A nanobody against Thermanaerovibrio acylphosphatase

A helix lying beside an exposed strand poses a mixed chemical problem. On this acylphosphatase from Thermanaerovibrio, the strand offers backbone hydrogen bonds, while the helix presents both positive and negative charges close to nonpolar side chains. A binder has to accommodate all of them with one surface.

The target sequence is: MTLSCGDEKVALRVLVRGRVQGVGFRHFVHMKAAELGLSGFVRNVGEDQVEALLVGPRSAVEAAVEATSRGPRWSRVDQLSTQPVPLEACEDGPFRVLTSI

The starting nanobody is: QVQLQESGGGLVQAGGSLRLSCAASGQTFSLKTMGWFRQAPGKEREFVALIDFDRGTKYYADSVQGRFTISRDNAETTVYLQMNSLKPEDTAVYYCAAARRYTRLYSDRMDYWGQGTQVTVSS

The predicted pose of the binder on its target:
């Protein structure tokens, strides 16, 4: 699954907990992921979580995680968990905002 | 130049707790993140937990979320890993790691490593 010298393609599921709903968080993540050329998605989960799947070069995924950990104005990220995902389970294409679950 | 020294590993029964410590010395002002990776026999070294020094944001592998807590001593460059509800699958050598950049979730992105401390969880 290596796509380039020194910056392999990865997929990372990220779950963010805090005051992250109703503050433009999904839009923020969407814009950042698009800026970084990532595939994947973002959605609200429950009352206080945002889930994202970030797919792309490791350096871009790490930058997206850093941006997500800071969030937009008015948000508060208390903690963030990660889970590697096999690339075979991921679709290419533009980053999407999915319906809440 | 930064040196990392782990302590606190050992043998514990399943369901028990351990607290790991990592003290950093040397040019520690350059550090932006510190935390823990682990390596079980025959497996790759994997991310466990990190704390960034900017906002104190805590990052966890999903497999330890809710059971492990990373924290930092405000006065010193020392991080701790409180490991609760330990399971046999947590058995590994735990390595302290540090980086001069934020959000370094992969082992090859870390700048400094400790020698490792063994954690063994018996069933």
């Amino acid at each position: 699954m290596t796509l380039s010298c020194g910056d392999e393609k990865v997929a990372l599921r990220v779950l963010v907990r805090g005051r992250v709903q109703g503050v433009g968080f999904r839009h923020f993540v969407h814009m950042k992921a698009a800026e970084l050329g990532l595939s994947g998605f973002v959605r609200n989960v429950g009352e206080d979580q945002v889930e994202a799947l970030l797919v792309g070069p490791r350096s871009a995924v790490e930058a997206a995680v850093e941006a997500t950990s800071r969030g937009p104005r008015w948000s508060r990220v208390d903690q963030l968990s990660t889970q590697p995902v096999p690339l075979e389970a991921c679709e290419d294409g533009p980053f999407r905002v999915l319906t809440s679950i | 130049q930064v040196q990392l020294q782990e302590s606190g590993g050992g043998l514990v029964q399943a369901g028990g707790s351990l607290r790991l410590s990592c003290a950093a010395s040397g040019q520690t002002f350059s550090l932006k993140t510190m935390g823990w990776f682990r390596q079980a026999p025959g497996k790759e070294r994997e991310f466990v937990a990190l704390i960034d020094f900017d906002r104190g944001t805590k990052y966890y592998a999903d497999s330890v979320q809710g059971r492990f807590t990373i924290s930092r001593d405000n006065a010193e460059t020392t991080v701790y890993l409180q490991m609760n509800s330990l399971k046999p699958e947590d058995t590994a050598v735990y390595y302290c790691a540090a980086a001069r950049r934020y959000t370094r979730l992969y082992s090859d992105r870390m700048d400094y490593w400790g020698q490792g401390t063994q954690v063994t969880v018996s069933s």

All structures and effects on binding are predictions, not measurements, and may be mistaken. Numbering is sequential along each chain and follows no antibody scheme. Residues belong to the binder unless marked as the target's.

In the starting model, Lys58 in the CDR2 loop and framework residues Tyr60 and Asp62 pair their backbones with the strand at target Leu80 and Thr82. The CDR3 loop lies against the helix, from target Arg58 to Glu66. Each variant is compared with the baseline, the best design so far, which is initially this nanobody.

1. With lysine 58 changed to threonine, the predicted interaction suffers greatly. Lys58 shares a backbone hydrogen bond with target Leu80, whereas the variant has no reliable bound arrangement. Threonine carries the same backbone groups, so that bond alone does not explain the loss.

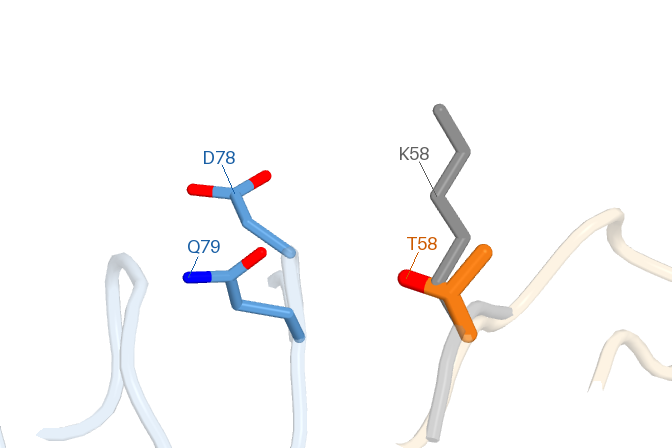
Lysine 58 to threonine is overlaid on the baseline pose near target Asp78 and Gln79, with the old side chain gray, the new one orange and target residues blue. In every panel, a dashed line is a polar contact in that particular model; the text follows the consensus of the predictions, so the two can differ.

2. The variant combining arginine 55 to leucine with tyrosine 102 to alanine is expected to lose much of its affinity. Despite their like charges, Arg55 rests against target Arg70 and hydrogen-bonds to its backbone, while Tyr102 only grazes target Glu66 and Arg70. The variant cannot be placed with confidence. Leucine's lack of a side-chain donor may matter, although the two mutations are not separated.

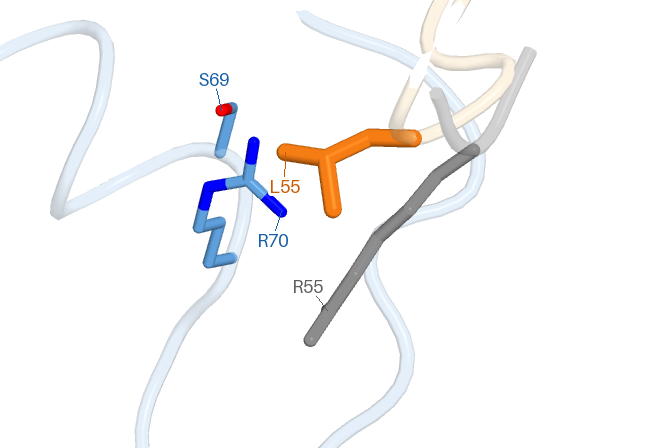
Arginine 55 to leucine is overlaid near target Ser69 and Arg70.

3. Incorporating threonine 103 to valine and methionine 110 to threonine sharply reduces computed affinity. Thr103 lies against target Val65 and Glu66, and Met110 has no persistent target contact. No dependable complex emerges. Either the missing hydroxyl at 103 or altered support for CDR3 at 110 could be responsible.

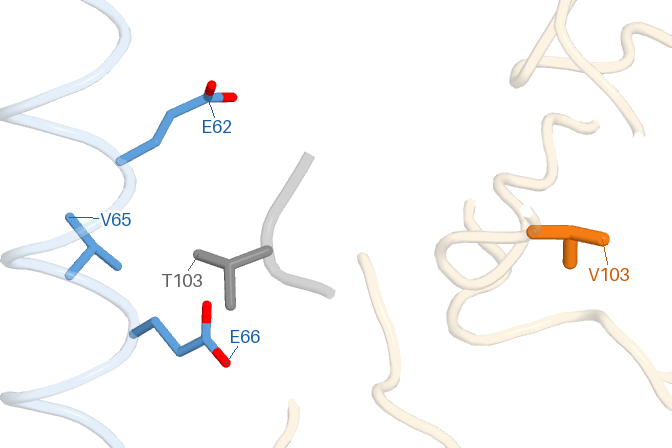
Threonine 103 to valine is overlaid near target Glu62, Val65 and Glu66.

4. When aspartate 108 is mutated to serine, modelled binding is greatly diminished. Asp108 in CDR3 forms a salt bridge with target Arg58, which a short, neutral serine cannot reproduce. The variant's placement becomes uncertain, suggesting that this charge pair helps anchor the loop.

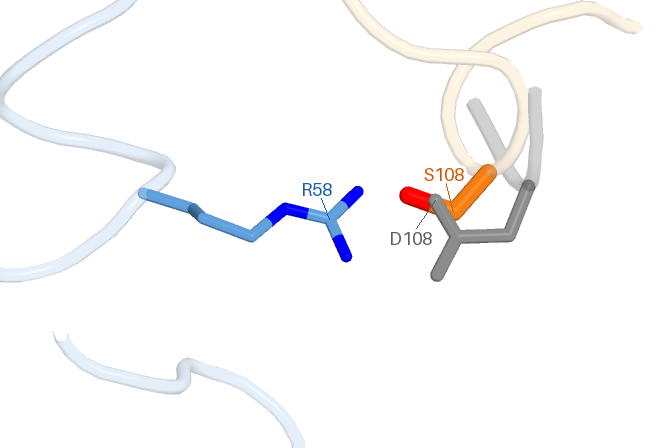
Aspartate 108 to serine is overlaid near target Arg58.

5. The predicted effect of arginine 109 to serine is strongly unfavorable. Arg109 lies against target Glu62 and forms a salt bridge with it, and no convincing pose survives the mutation. That attraction apparently outweighs any repulsion from nearby target Arg58.

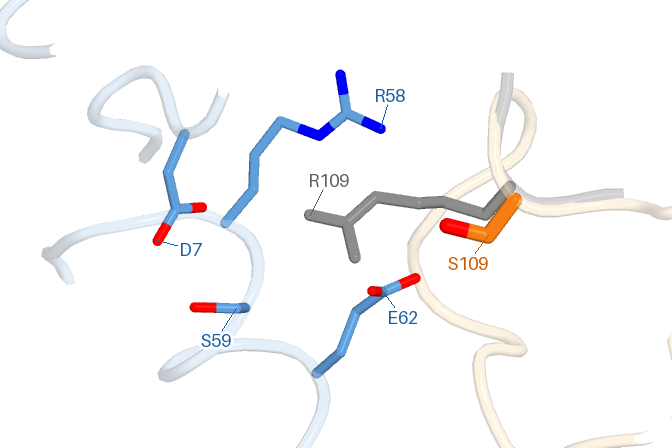
Arginine 109 to serine is overlaid near target Arg58, Ser59 and Glu62.

6. Threonine 57 to isoleucine with tyrosine 102 to arginine makes the binder superior to the baseline in predicted binding. Thr57 only brushes target Ser69, whereas the larger isoleucine packs against it. Arg102 turns a marginal contact with target Arg70 into packing, although it brings like charges together. Closer fit at either position could explain the gain, and both mutations enter the baseline.

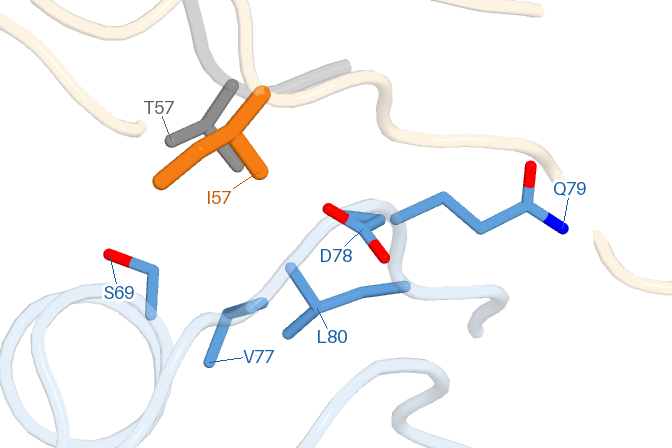
Threonine 57 to isoleucine appears with target Ser69, Val77 and Leu80.

7. With arginine 104 to proline and tyrosine 106 to isoleucine, the computed interaction suffers badly. In the baseline, Arg104 forms a salt bridge with target Glu62, and Tyr106 covers target Arg58 and Glu62. The variant has no well-defined pose. It removes a charge and a ring while constraining the CDR3 backbone, and any of these changes could contribute.

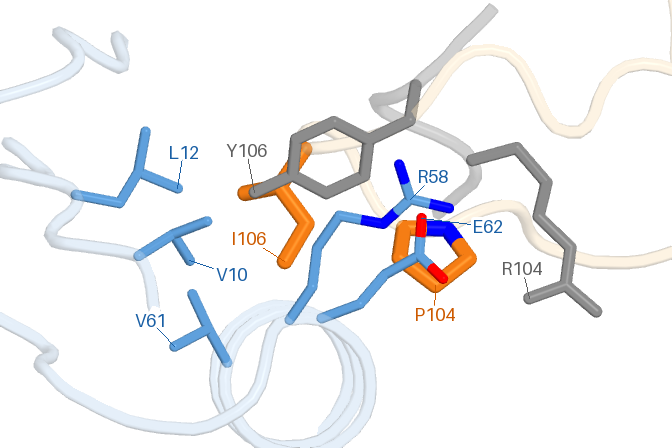
Tyrosine 106 to isoleucine and arginine 104 to proline are overlaid near target Arg58 and Glu62.

8. The leucine 105 to phenylalanine variant is expected to keep roughly the baseline's affinity. Leu105 touches target Val65 and hydrogen-bonds through its backbone to target Glu62. Phenylalanine keeps the first contact and reaches target Leu12, while Thr103 gains a hydrogen bond to target Glu66. However, the backbone bond and the Arg104 salt bridge both disappear. Gains and losses seem to cancel, and leucine stays.

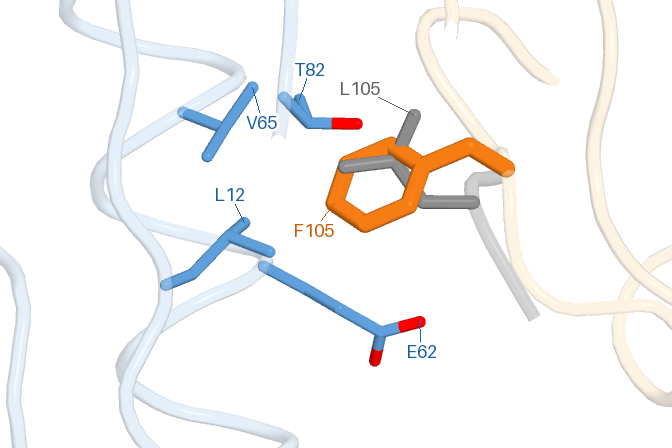
Leucine 105 to phenylalanine appears with target Leu12, Glu62, Val65 and Thr82.

9. Incorporating glycine 56 to asparagine and tyrosine 106 to phenylalanine reduces predicted affinity. Neither residue at 56 makes a lasting target contact. Phe106 retains the ring's packing on target Arg58 and Glu62 and adds target Val10. Elsewhere, Arg109 is no longer close to target Arg58, and Arg55 loses its bond to the backbone of target Arg70. A disturbed CDR2 or the missing tyrosine hydroxyl may account for the decline.

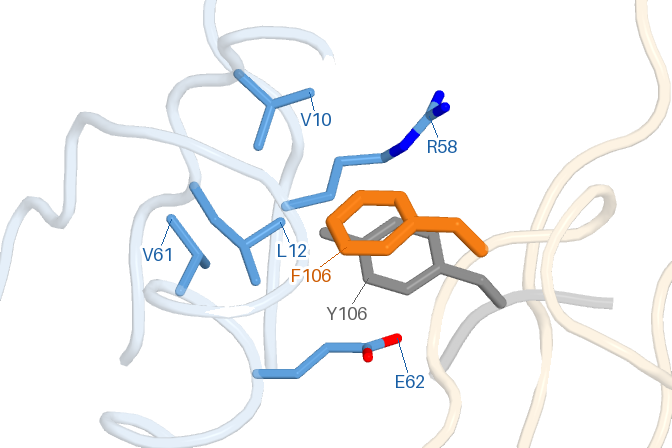
Tyrosine 106 to phenylalanine appears with target Val10, Arg58 and Glu62.

10. In the mutant carrying glycine 56 to isoleucine and tyrosine 59 to phenylalanine, modelled binding is severely diminished. Tyr59 packs against target Ser69 and Leu80 and hydrogen-bonds to that serine. Phenylalanine lacks the hydroxyl, and isoleucine may restrict CDR2 where glycine makes no steady target contact. Either could explain why no trustworthy complex results.

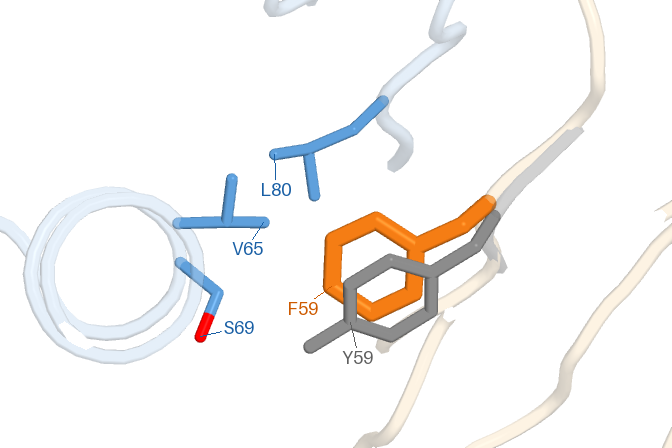
Tyrosine 59 to phenylalanine is overlaid near target Val65, Ser69 and Leu80.

11. The computed effect of arginine 104 to asparagine with tyrosine 106 to serine is highly unfavorable. Small polar groups replace both a salt bridge to target Glu62 and a ring lying on target Arg58 and Glu62, leaving the binding geometry unresolved. As in variant 7, loss of the ring is a plausible cause but is not isolated.

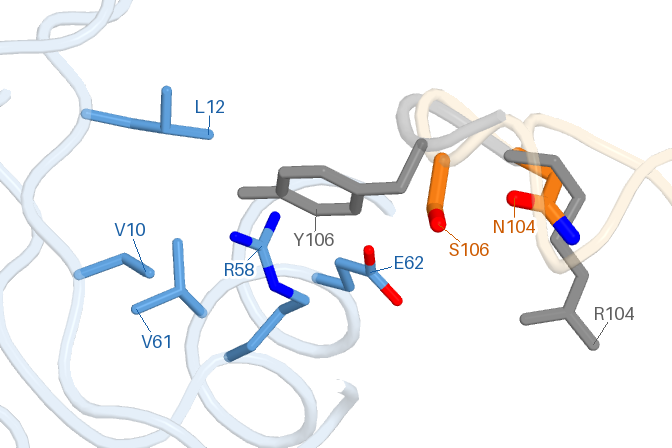
Tyrosine 106 to serine and arginine 104 to asparagine appear with target Arg58 and Glu62.

12. Glycine 56 to arginine is predicted to make the binder far inferior to the baseline. Neither residue engages the target consistently, so contacts do not explain the result. All three variants replacing this glycine fare worse, which suggests that CDR2 needs its small size or backbone freedom.

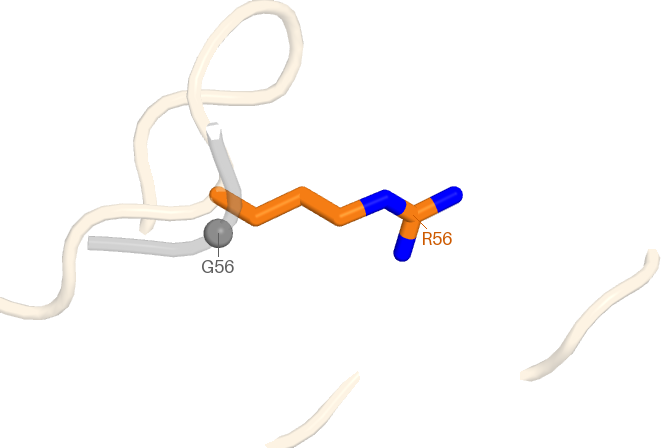
Glycine 56 to arginine is shown with no target residue near enough to draw.

13. With arginine 55 to glutamine and lysine 58 to asparagine, the modelled interaction suffers heavily. Gln55 merely skims target Ser69 and Arg70, without arginine's hydrogen bond to the latter's backbone. Lys58 in this baseline pairs with the backbone of target Asp78 and Leu80, but Asn58 keeps only the leucine as a partner. Tyr60 also loses its packing against target Gln79, so the fit appears to loosen on both helix and strand.

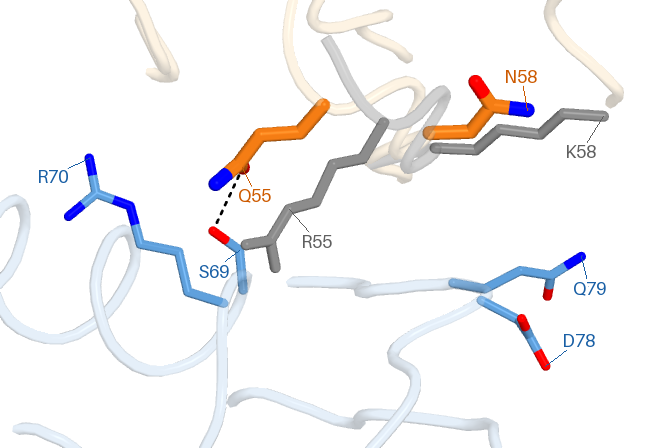
Lysine 58 to asparagine and arginine 55 to glutamine appear with target Ser69, Arg70, Asp78 and Gln79.

14. The arginine 55 to valine variant is expected to lose a great deal of affinity. Valine's side chain cannot hydrogen-bond to the backbone of target Arg70, and no credible pose is found. This single mutation supports the inference that position 55 needs a long hydrogen-bond donor, consistent with the leucine and glutamine variants.

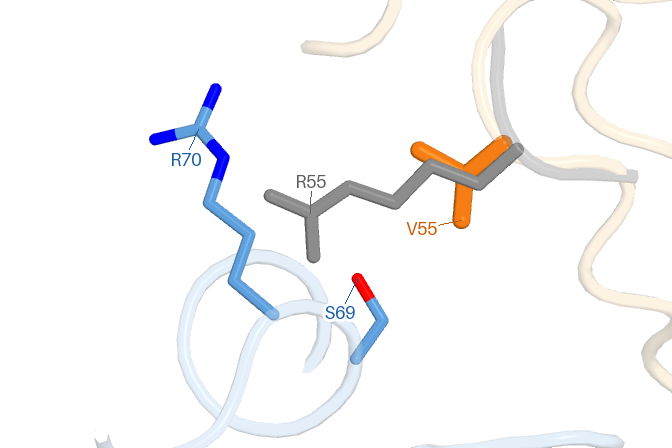
Arginine 55 to valine is overlaid near target Ser69 and Arg70.

15. Incorporating tyrosine 59 to lysine steeply reduces predicted affinity. Tyrosine supplies a hydrogen bond to target Ser69 and a flat surface against target Ser69 and Leu80. The variant cannot be positioned reliably, probably because a flexible, charged chain is a poor substitute between helix and strand.

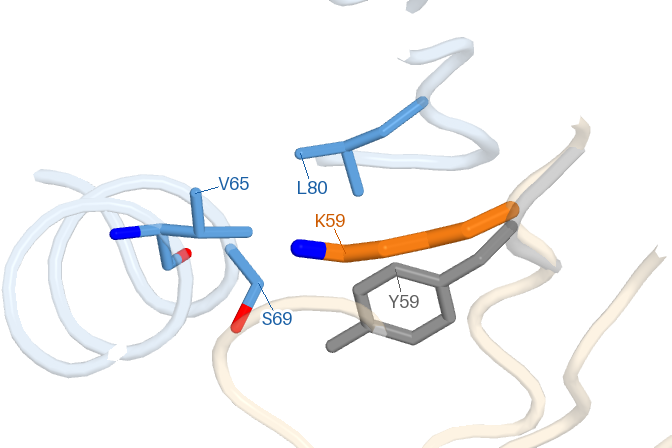
Tyrosine 59 to lysine is overlaid near target Val65, Ser69 and Leu80.

16. In the mutant with isoleucine 57 to threonine and threonine 103 to valine, computed binding is much diminished. Ile57 contacts target Ser69 and Thr103 contacts target Val65 and Glu66, but the variant's pose is uncertain. Because the starting design accommodates Thr57, and variant 3 also contains Val103, suspicion falls on the valine, though it is never tested alone.

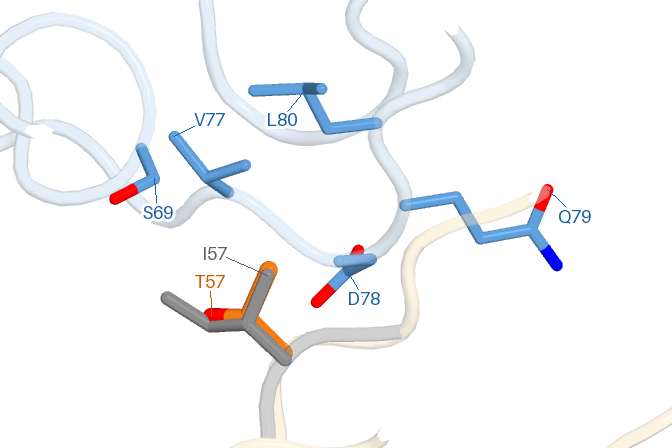
Isoleucine 57 to threonine appears with target Ser69, Val77 and Leu80.

17. The predicted effect of threonine 103 to lysine with tyrosine 106 to threonine is very unfavorable. A long cation replaces the small residue against target Val65 and Glu66, and the ring on target Arg58 and Glu62 is removed. No clear binding mode remains. Crowding at 103 and lost packing at 106 are both possible reasons.

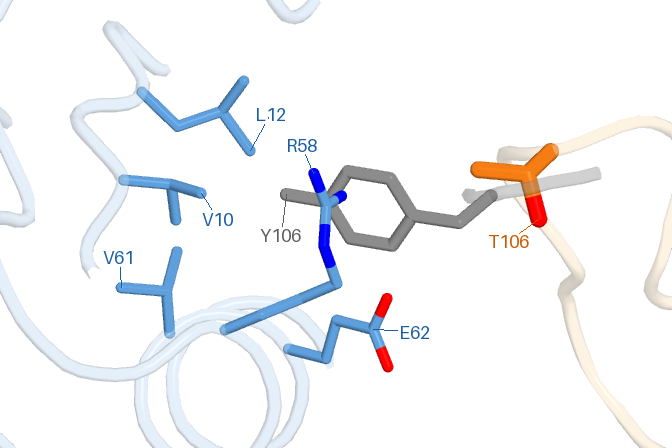
Tyrosine 106 to threonine appears with target Val10, Arg58 and Glu62.

18. Arginine 104 to tyrosine makes the binder superior to the baseline in modelled binding. The salt bridge to target Glu62 gives way to ring packing against target Val65 and Glu66. Thr103 loses its contacts with those two residues, and Leu105 loses its backbone bond to target Glu62. In exchange, Ile57 reaches target Val77 and Leu105 reaches target Thr82. The new packing seems worth more than the lost contacts, perhaps because Arg109 still pairs with target Glu62. Tyr104 joins the baseline.

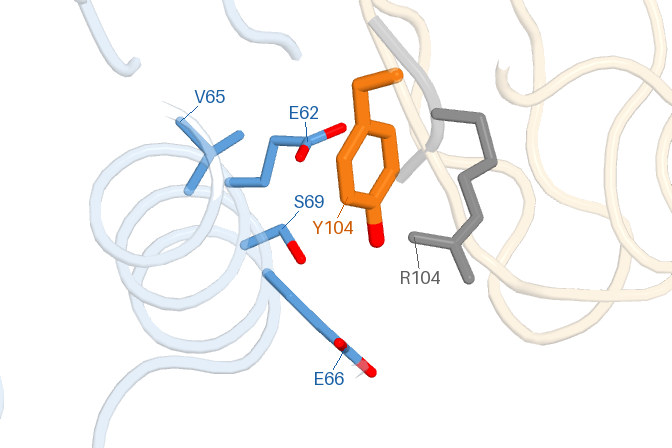
Arginine 104 to tyrosine appears with target Glu62, Val65, Glu66 and Ser69.

19. With isoleucine 57 to valine and arginine 102 to serine, the predicted interaction benefits. Val57 keeps the contact with target Val77 but gives up target Ser69. Arg102 in this baseline hydrogen-bonds to target Ser69 near the like charge of target Arg70, whereas Ser102 only grazes target Glu66. Arg55 now bonds to the backbone of target Ser69 and rests on target Arg70. Leu105 gains packing against target Val65, while Gln65 loses a hydrogen bond to target Gln79. Reduced repulsion and more room for Arg55 may both help, and the two mutations are kept together.

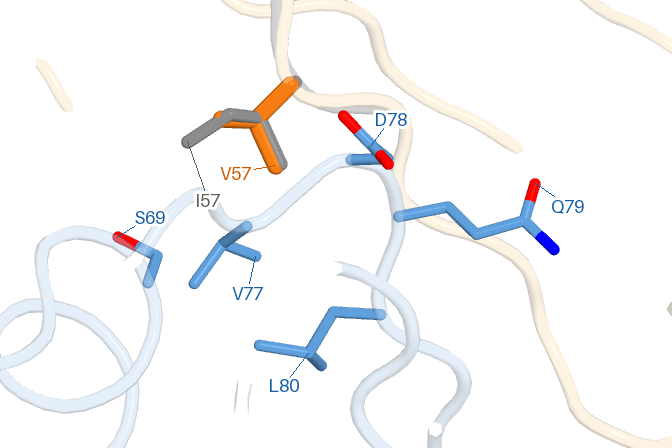
Isoleucine 57 to valine appears with target Ser69, Val77 and Leu80.

Variant 19 is the best design overall, with a confidently modelled interface and far better predicted binding than the start. Its net mutations are threonine 57 to valine, tyrosine 102 to serine and arginine 104 to tyrosine.

Its sequence is: QVQLQESGGGLVQAGGSLRLSCAASGQTFSLKTMGWFRQAPGKEREFVALIDFDRGVKYYADSVQGRFTISRDNAETTVYLQMNSLKPEDTAVYYCAAARRSTYLYSDRMDYWGQGTQVTVSS

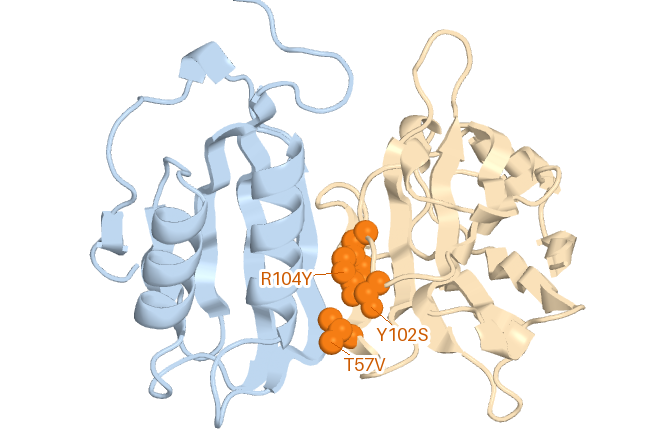
The whole final complex shows the target in pale blue and the binder in pale orange, with side chains that differ from the start as orange spheres.

Along the strand, the predictions favor a binder that pairs the backbones of Lys58, Tyr60 and Asp62 with target Asp78, Leu80 and Thr82. Nearby, they favor glycine at 56, an aliphatic residue at 57 against target Val77, and tyrosine at 59 between target Ser69 and Leu80. Position 55 is best served by arginine, whose long donor side chain reaches the target backbone despite the neighboring positive charge.

Along the helix, they favor two charge pairs, Asp108 with target Arg58 and Arg109 with target Glu62, beside packing from Tyr104, Leu105 and Tyr106. Phenylalanine is tolerated at 105. The preferences for an aliphatic residue at 57, serine at 102, threonine at 103 and a ring at 106 rest only on paired mutations. The predictions argue against replacing Gly56, Lys58 or Tyr59, shortening Arg55, or removing the charge at 108 or 109.